Scientist: The target is an M23B family peptidase from Gammaproteobacteria: MAPRGSRFHRGLDIACYAGSEVYSVSAGIVTKIGYPYDPRHPIKGKLRYVEVQDGDGMRSRYFYVSPLVEVGDVVRRRELIGVTQGLINIYPGITDHFHFEVKSERGQFLNPHDYLDKKGVGY

The starting nanobody, numbered sequentially like the target, is: EVQLQASGGGFVQPGGSLRLSCAASGYISNLKRIGWFRQAPGKEREFVSAIRISSSSTTYYADSVKGRFTISRDNSKNTVYLQMNSLRAEDTATYYCAPLGRYDGGWLTLKYAYWGQGTQVTVSS

Predicted starting complex, target first:
Amino acid sequence: MAPRGSRFHRGLDIACYAGSEVYSVSAGIVTKIGYPYDPRHPIKGKLRYVEVQDGDGMRSRYFYVSPLVEVGDVVRRRELIGVTQGLINIYPGITDHFHFEVKSERGQFLNPHDYLDKKGVGY
Amino acid sequence: EVQLQASGGGFVQPGGSLRLSCAASGYISNLKRIGWFRQAPGKEREFVSAIRISSSSTTYYADSVKGRFTISRDNSKNTVYLQMNSLRAEDTATYYCAPLGRYDGGWLTLKYAYWGQGTQVTVSS
Repeated sequence: MAPRGSRFHRGLDIACYAGSEVYSVSAGIVTKIGYPYDPRHPIKGKLRYVEVQDGDGMRSRYFYVSPLVEVGDVVRRRELIGVTQGLINIYPGITDHFHFEVKSERGQFLNPHDYLDKKGVGY
Repeated sequence: EVQLQASGGGFVQPGGSLRLSCAASGYISNLKRIGWFRQAPGKEREFVSAIRISSSSTTYYADSVKGRFTISRDNSKNTVYLQMNSLRAEDTATYYCAPLGRYDGGWLTLKYAYWGQGTQVTVSS
């Protein structure tokens, strides 16, 4: 498990091109469509995340993803939930990615590799 | 296999309007979603809007275009439209339409969909 930082920041950064499709790791319900940063910020305020709660109560968050779902939607495993946002014009020198985190029902950050392995996800 | 072709771009002054069309070679009912993306020179491609192909036709917008752009479809014409109002210089880009949600084995990230030729929108005084 990565040390803490911004939200454990050390969840899992998955390299991708801007506009890549992101599919849900788990069946579940969309519980939040949020903002990683203050939405009033003229650039960073456009960045979004999607949160899905699975049947065990685990909450996964997909950061830097324009949502293609709404709060309350029931999603299947492998269902499209969004498309990634470009980061290069926001953070000089960054490699484009989306950021994946997972929390237990009680709110503890979990190892995202263990969760992905349990759900049978390769990348 | 449904192919999509974007058209309707042009030159427009700031504050103006333009309607883009995304015409399909087959029935759009075979698709789950159709999306609009744009890319300006030297910039990354950016999600603009999407529409779910269903009876509800749920729509989605990037924050940068909410309230100014409207995506819609005409089932009788196999066409999706993007109505762009209150255009700004930063909307200048090549616009593409593409099918979304054609899962092919990836989980967290996907391969590039071929988006075909886009249509140029230029917003300038």

Where do they meet?

Colleague: The nanobody's CDR3 runs along target Ile14 to Tyr23, also reaching Phe98 and Val121. Its framework and CDR1 cover a patch around target Leu68, Leu80 and Val83. All structures and outcomes here are computed, not measured, and are judged at the binding interface.

Scientist: The first step is W107G in CDR3, where tryptophan packs on target Val121 and pairs backbones with Tyr23. What happens?

Colleague: It comes out ahead in the prediction and becomes the current lead. Glycine makes little contact, but binder Leu108 gains backbone hydrogen bonds with target Tyr23 and Gly122. Losing the bulky ring probably lets the loop settle differently.

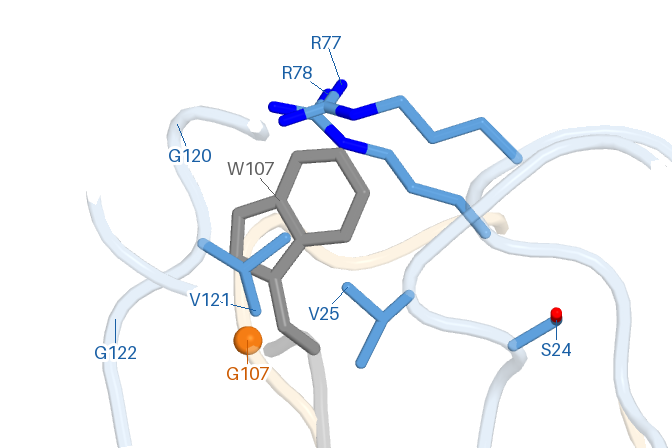
W107G near target Val25, Arg78 and Val121, with the old side chain gray, the new orange and target residues blue. These views use one predicted model apiece and draw its polar contacts as dashes; the text follows the consensus of the predictions, so the two can differ.

Scientist: What about T109I with Y112S in CDR3? Thr109 now rests on target Phe98, while Tyr112 packs on and hydrogen-bonds to target Glu21.

Colleague: The modelled interaction gets stronger, so both carry forward. Ile109 only grazes target Glu21, and Ser112 lies against target Tyr17. These contacts don't explain the gain, and neither mutation can take sole credit.

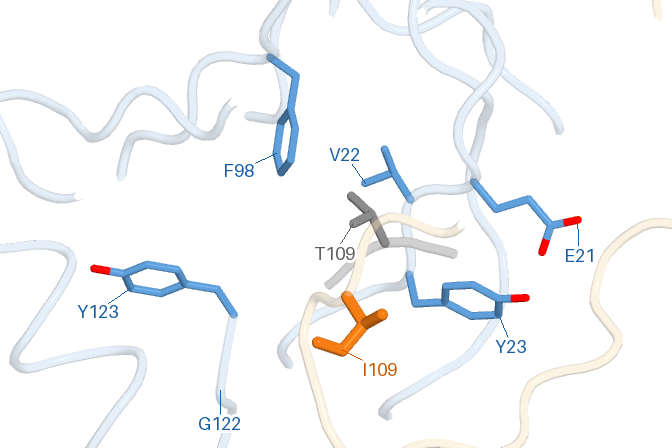
T109I beside target Glu21, Tyr23 and Phe98.

Scientist: And R33I with P99Y? Arg33 in CDR1 hydrogen-bonds to the backbone of target Leu68 and Leu80, and Pro99 in CDR3 brushes target Glu21.

Colleague: Predicted binding is about level, so the lead stays. Both new residues make little contact. Binder Arg52 picks up the bond to target Leu68, perhaps compensating.

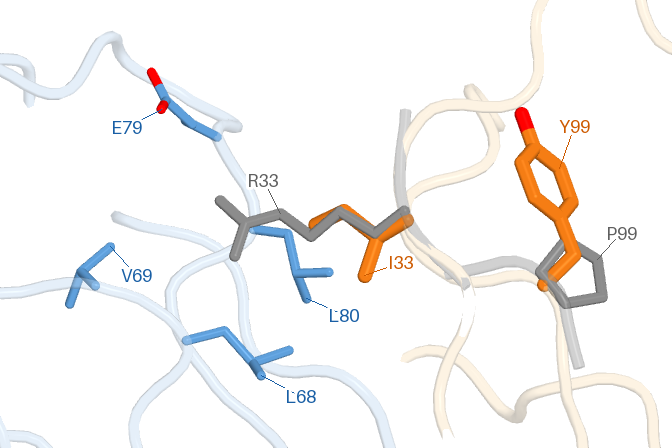
R33I and P99Y with target Leu68, Val69 and Leu80.

Scientist: Next is S56G with G107F. Ser56 in CDR2 has no stable contact, and Gly107 skims target Tyr23, Val121 and Gly122.

Colleague: The pair is predicted to impair binding and is dropped. Phe107 packs on target Val25, Arg77, Arg78 and Val121 and bonds to Gly122's backbone. Binder Leu108 loses that bond and its packing on target Ile14 and Phe98. The ring may displace its neighbour, though S56G could contribute.

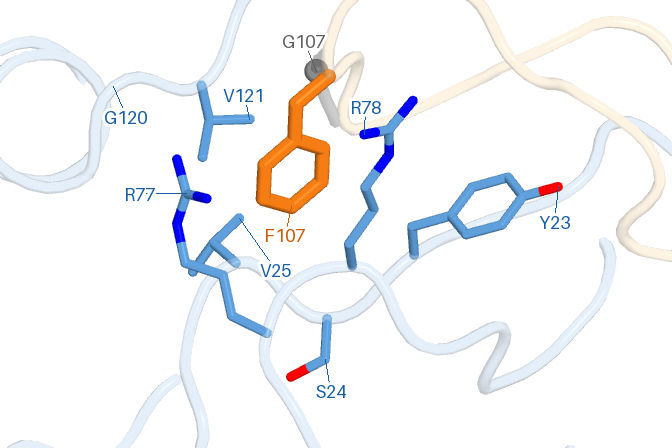
G107F among target Val25, Arg77, Arg78 and Val121.

Scientist: How does G106D fare? That CDR3 glycine lightly touches target Arg78 and Gly120 to Gly122.

Colleague: The modelled interaction is essentially unchanged, and the glycine stays. Aspartate finds no steady partner, despite the oppositely charged target Arg78. Nearby binder residues gain some contacts and lose others, which may cancel out.

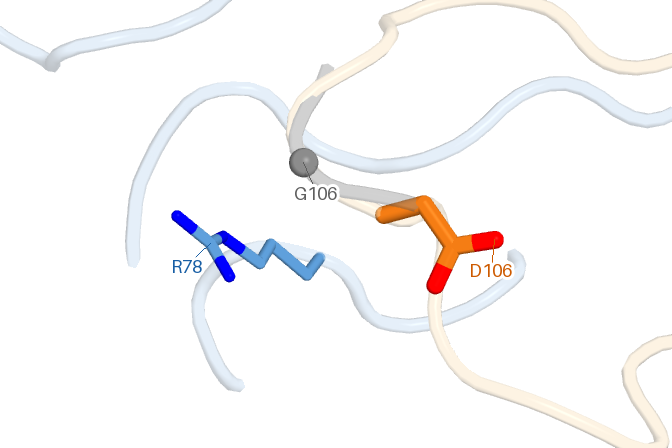
G106D with target Arg78.

Scientist: Then K111R with S112N, in CDR3? Lys111 grazes target Ser20, and Ser112 packs on target Tyr17.

Colleague: They tie with the lead in the prediction and aren't kept. Arg111 pairs backbones with target Glu21, and Asn112 adds a hydrogen bond to target Ser20. Binder Leu108 leaves target Ile14 and Phe98, possibly offsetting those gains.

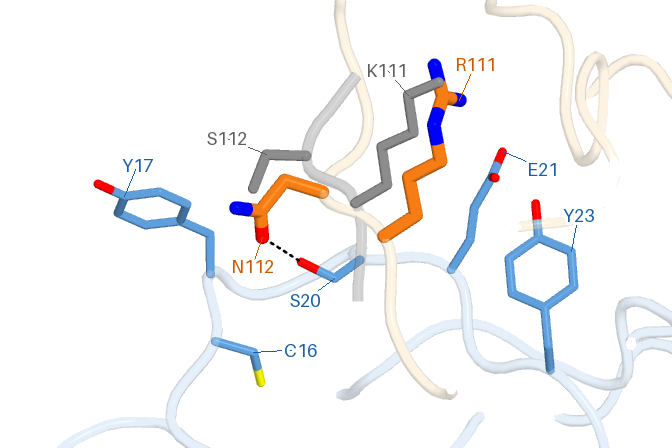
K111R and S112N near target Tyr17, Ser20 and Glu21.

Scientist: What of G101I with Y103W in CDR3? Gly101's backbone hydrogen-bonds to target Glu21, and Tyr103 lies on target Tyr23.

Colleague: This falls far behind in the prediction and is discarded. No reliable binding arrangement emerges, so new contacts can't be read. There may be no room for a branched residue at 101 or a larger ring at 103.

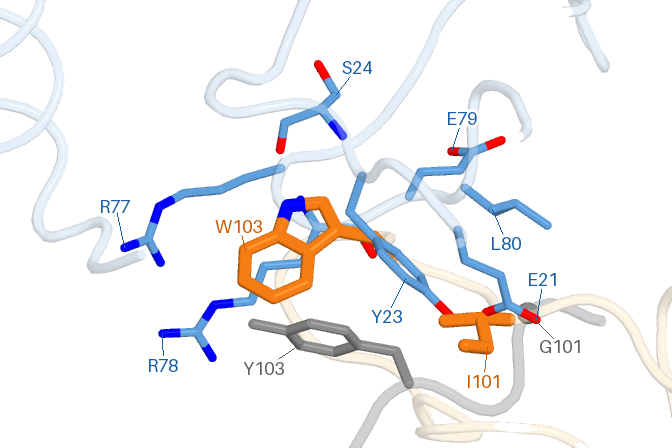
G101I and Y103W laid onto the earlier design's pose, near target Glu21, Tyr23 and Arg78.

Scientist: Suppose K32S accompanies K111R. Lys32 in CDR1 has no lasting contact, and Lys111 still just reaches target Ser20.

Colleague: That is predicted to stabilize the complex, making it the current lead. Arg111 hydrogen-bonds to target Ala15's backbone and packs on Cys16 and Tyr17, which suits its flat, hydrogen-donating tip. Ser32 brushes target Leu80, and binder Asp63 gains a bond to target Tyr35. Arginine plausibly helps, but it gave no gain alongside S112N, so the credit stays with the pair.

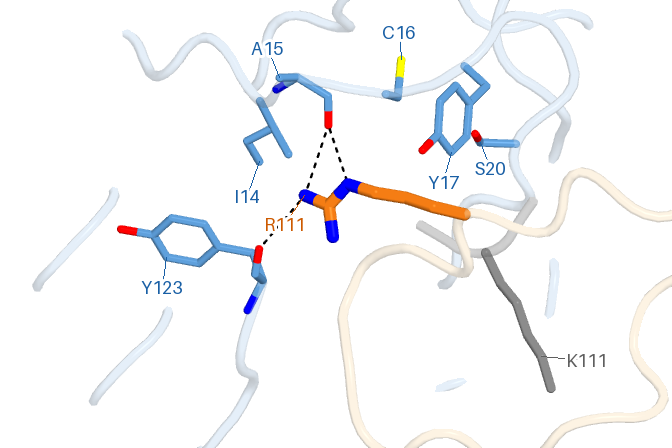
K111R beside target Ala15, Cys16 and Tyr17.

Scientist: How about R52Y with G106R? Arg52 in CDR2 forms a salt bridge with target Asp73, and Gly106 skims target Arg78 and its surroundings.

Colleague: The modelled interaction gets weaker, so neither is adopted. Neither new residue holds a contact. Losing the salt bridge is a likely cost, since neutral tyrosine cannot replace the charge, though Arg106 may also matter.

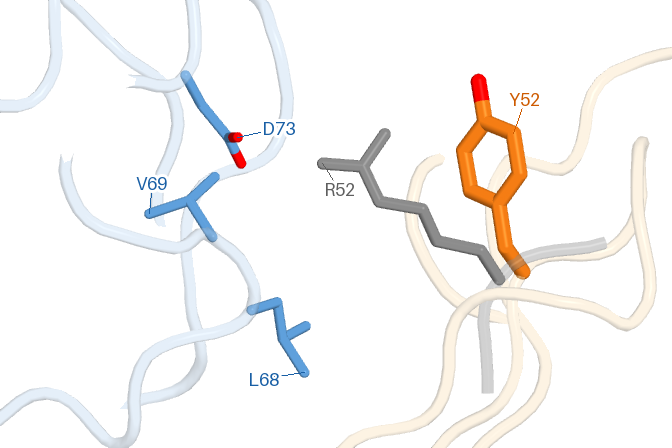
R52Y near target Leu68, Val69 and Asp73.

Scientist: And L100Y with R102K, in CDR3? Leu100 packs on target Glu21, while Arg102 hardly meets target Tyr23.

Colleague: They are predicted to impair binding severely, and the lead stands. Yet Tyr100 adds packing on target Leu68, Leu80 and Val83, while Lys102 rests on target Glu79 and pairs backbones with Leu80. The contacts don't account for the drop, although the loop may be pulled out of place.

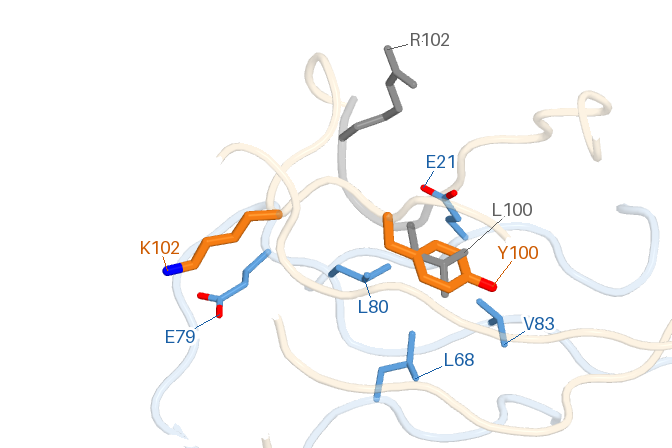
L100Y and R102K with target Glu21, Leu68, Glu79, Leu80 and Val83.

Scientist: What does G107W do alone, replacing the glycine that skims target Tyr23, Val121 and Gly122?

Colleague: It is predicted to destabilize the complex, so glycine remains. Trp107 bonds to target Gly122 through its backbone but adds no packing, and binder Asp63 loses its bond to target Tyr35. This mirrors the first step, suggesting that glycine's small size or flexibility matters.

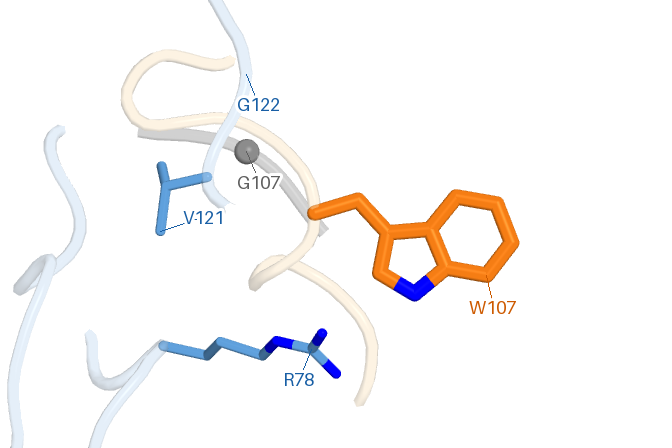
G107W near target Arg78, Val121 and Gly122.

Scientist: Now L100R with L110Y. Both CDR3 leucines pack on target Glu21, and Leu110 also pairs backbones with it.

Colleague: The modelled interaction gets much weaker, and both leucines stay. Arg100 forms a salt bridge with target Glu21 and bonds to Gly19's backbone, while Tyr110 keeps the old contacts. However, binder Glu44 in the framework loses its backbone bonds to target Leu87 and Ile88 and its packing on Ala18. The larger residues may shift the whole nanobody.

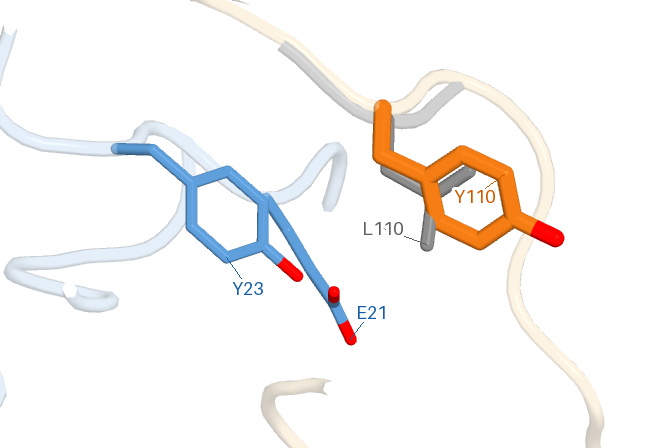
L110Y beside target Glu21 and Tyr23.

Scientist: What about S32H with R111K? Ser32 brushes target Leu80, and Arg111 engages target Ala15, Cys16 and Tyr17.

Colleague: The variant comes out behind in the prediction and isn't kept. His32 finds no partner, Lys111 retains only target Tyr17, and binder Arg33 stops packing on target Leu68. This fits a useful role for Arg111, but histidine could share the blame.

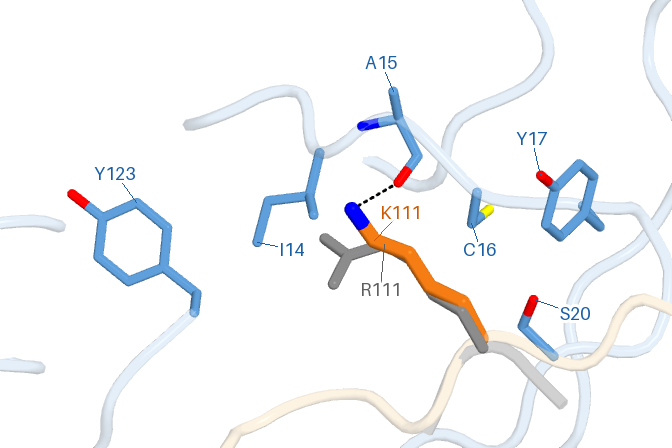
R111K with target Ala15, Cys16 and Tyr17.

Scientist: And D104S with L110E? Asp104 in CDR3 grazes target Arg78, and Leu110 has its packing and backbone bond with target Glu21.

Colleague: Predicted binding holds roughly steady, leaving the lead in place. Ser104 makes no stable contact, and Glu110 loses the packing but keeps the bond. The backbone at 110 seems to matter more than the leucine side chain.

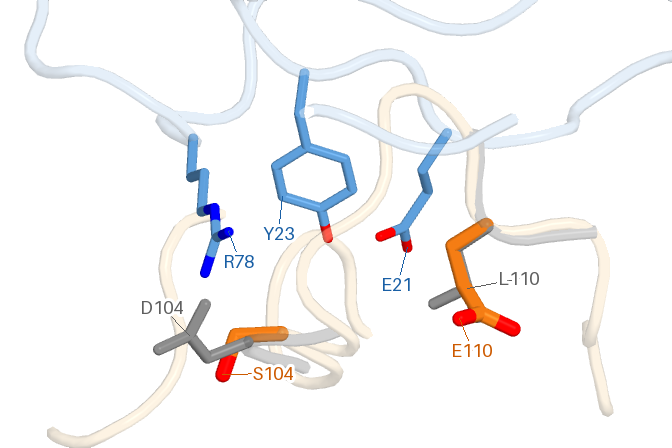
D104S and L110E near target Glu21, Tyr23 and Arg78.

Scientist: How does S32H do with G107N? Ser32 lightly touches target Leu80, and Gly107 target Tyr23, Val121 and Gly122.

Colleague: They are predicted to impair binding and are set aside. His32 again lacks a partner, and Asn107 makes only a backbone bond with target Gly122. Either could be responsible, as both positions also changed in other weaker predictions.

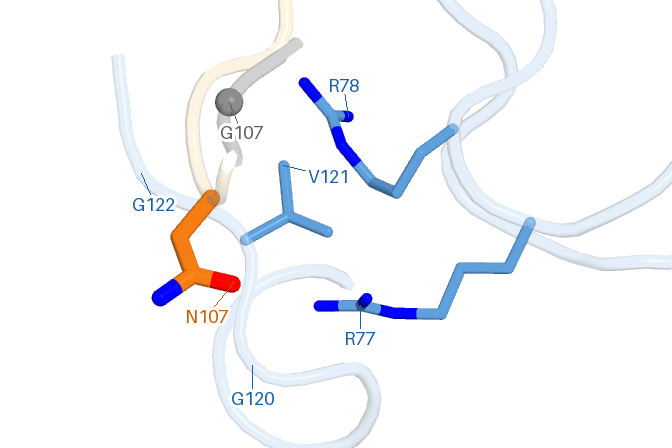
G107N near target Arg78, Val121 and Gly122.

Scientist: Which design is best overall?

Colleague: The one carrying K32S, W107G, T109I, K111R and Y112S. It comes out far ahead of the start in the prediction, with a confidently modelled interface: EVQLQASGGGFVQPGGSLRLSCAASGYISNLSRIGWFRQAPGKEREFVSAIRISSSSTTYYADSVKGRFTISRDNSKNTVYLQMNSLRAEDTATYYCAPLGRYDGGGLILRSAYWGQGTQVTVSS

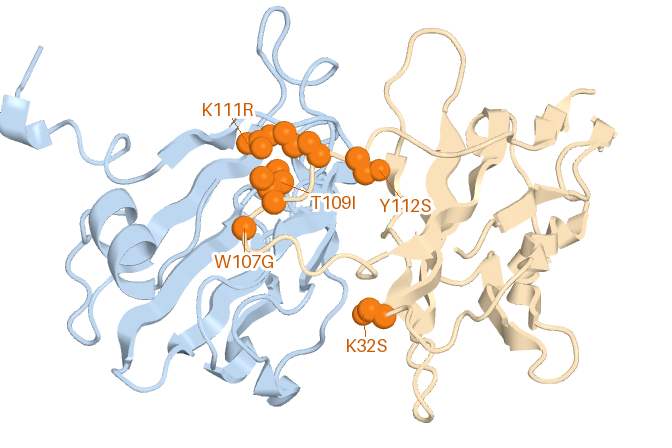
The final complex, with the target pale blue, the binder pale orange and changed side chains as orange spheres.

Scientist: So what does this target want from a binder?

Colleague: The predictions favor a CDR3 that pairs backbones with the target: binder Leu108 with Tyr23 and Gly122, and binder Leu110 with Glu21. Hydrophobic side chains suit 108 and 109, both packing on target Phe98 in the final model. Glycine is preferred at 107, with more tentative support for arginine at 111, serine at 32 and the original Leu100 and Gly101.

Elsewhere, the favored design keeps binder Phe37, Phe47 and Tyr60 on the hydrophobic patch around target Leu68 and Val83, and binder Glu44 bonded to the backbone of target Leu87 and Ile88. Binder Arg52 and Asp63 complement the charges of target Asp73 and Arg48.

The predictions disfavor bulk at 107 and, though only seen in paired mutations, larger residues at 100, 101 and 103. Above all, they warn against a new local contact that costs the hold elsewhere.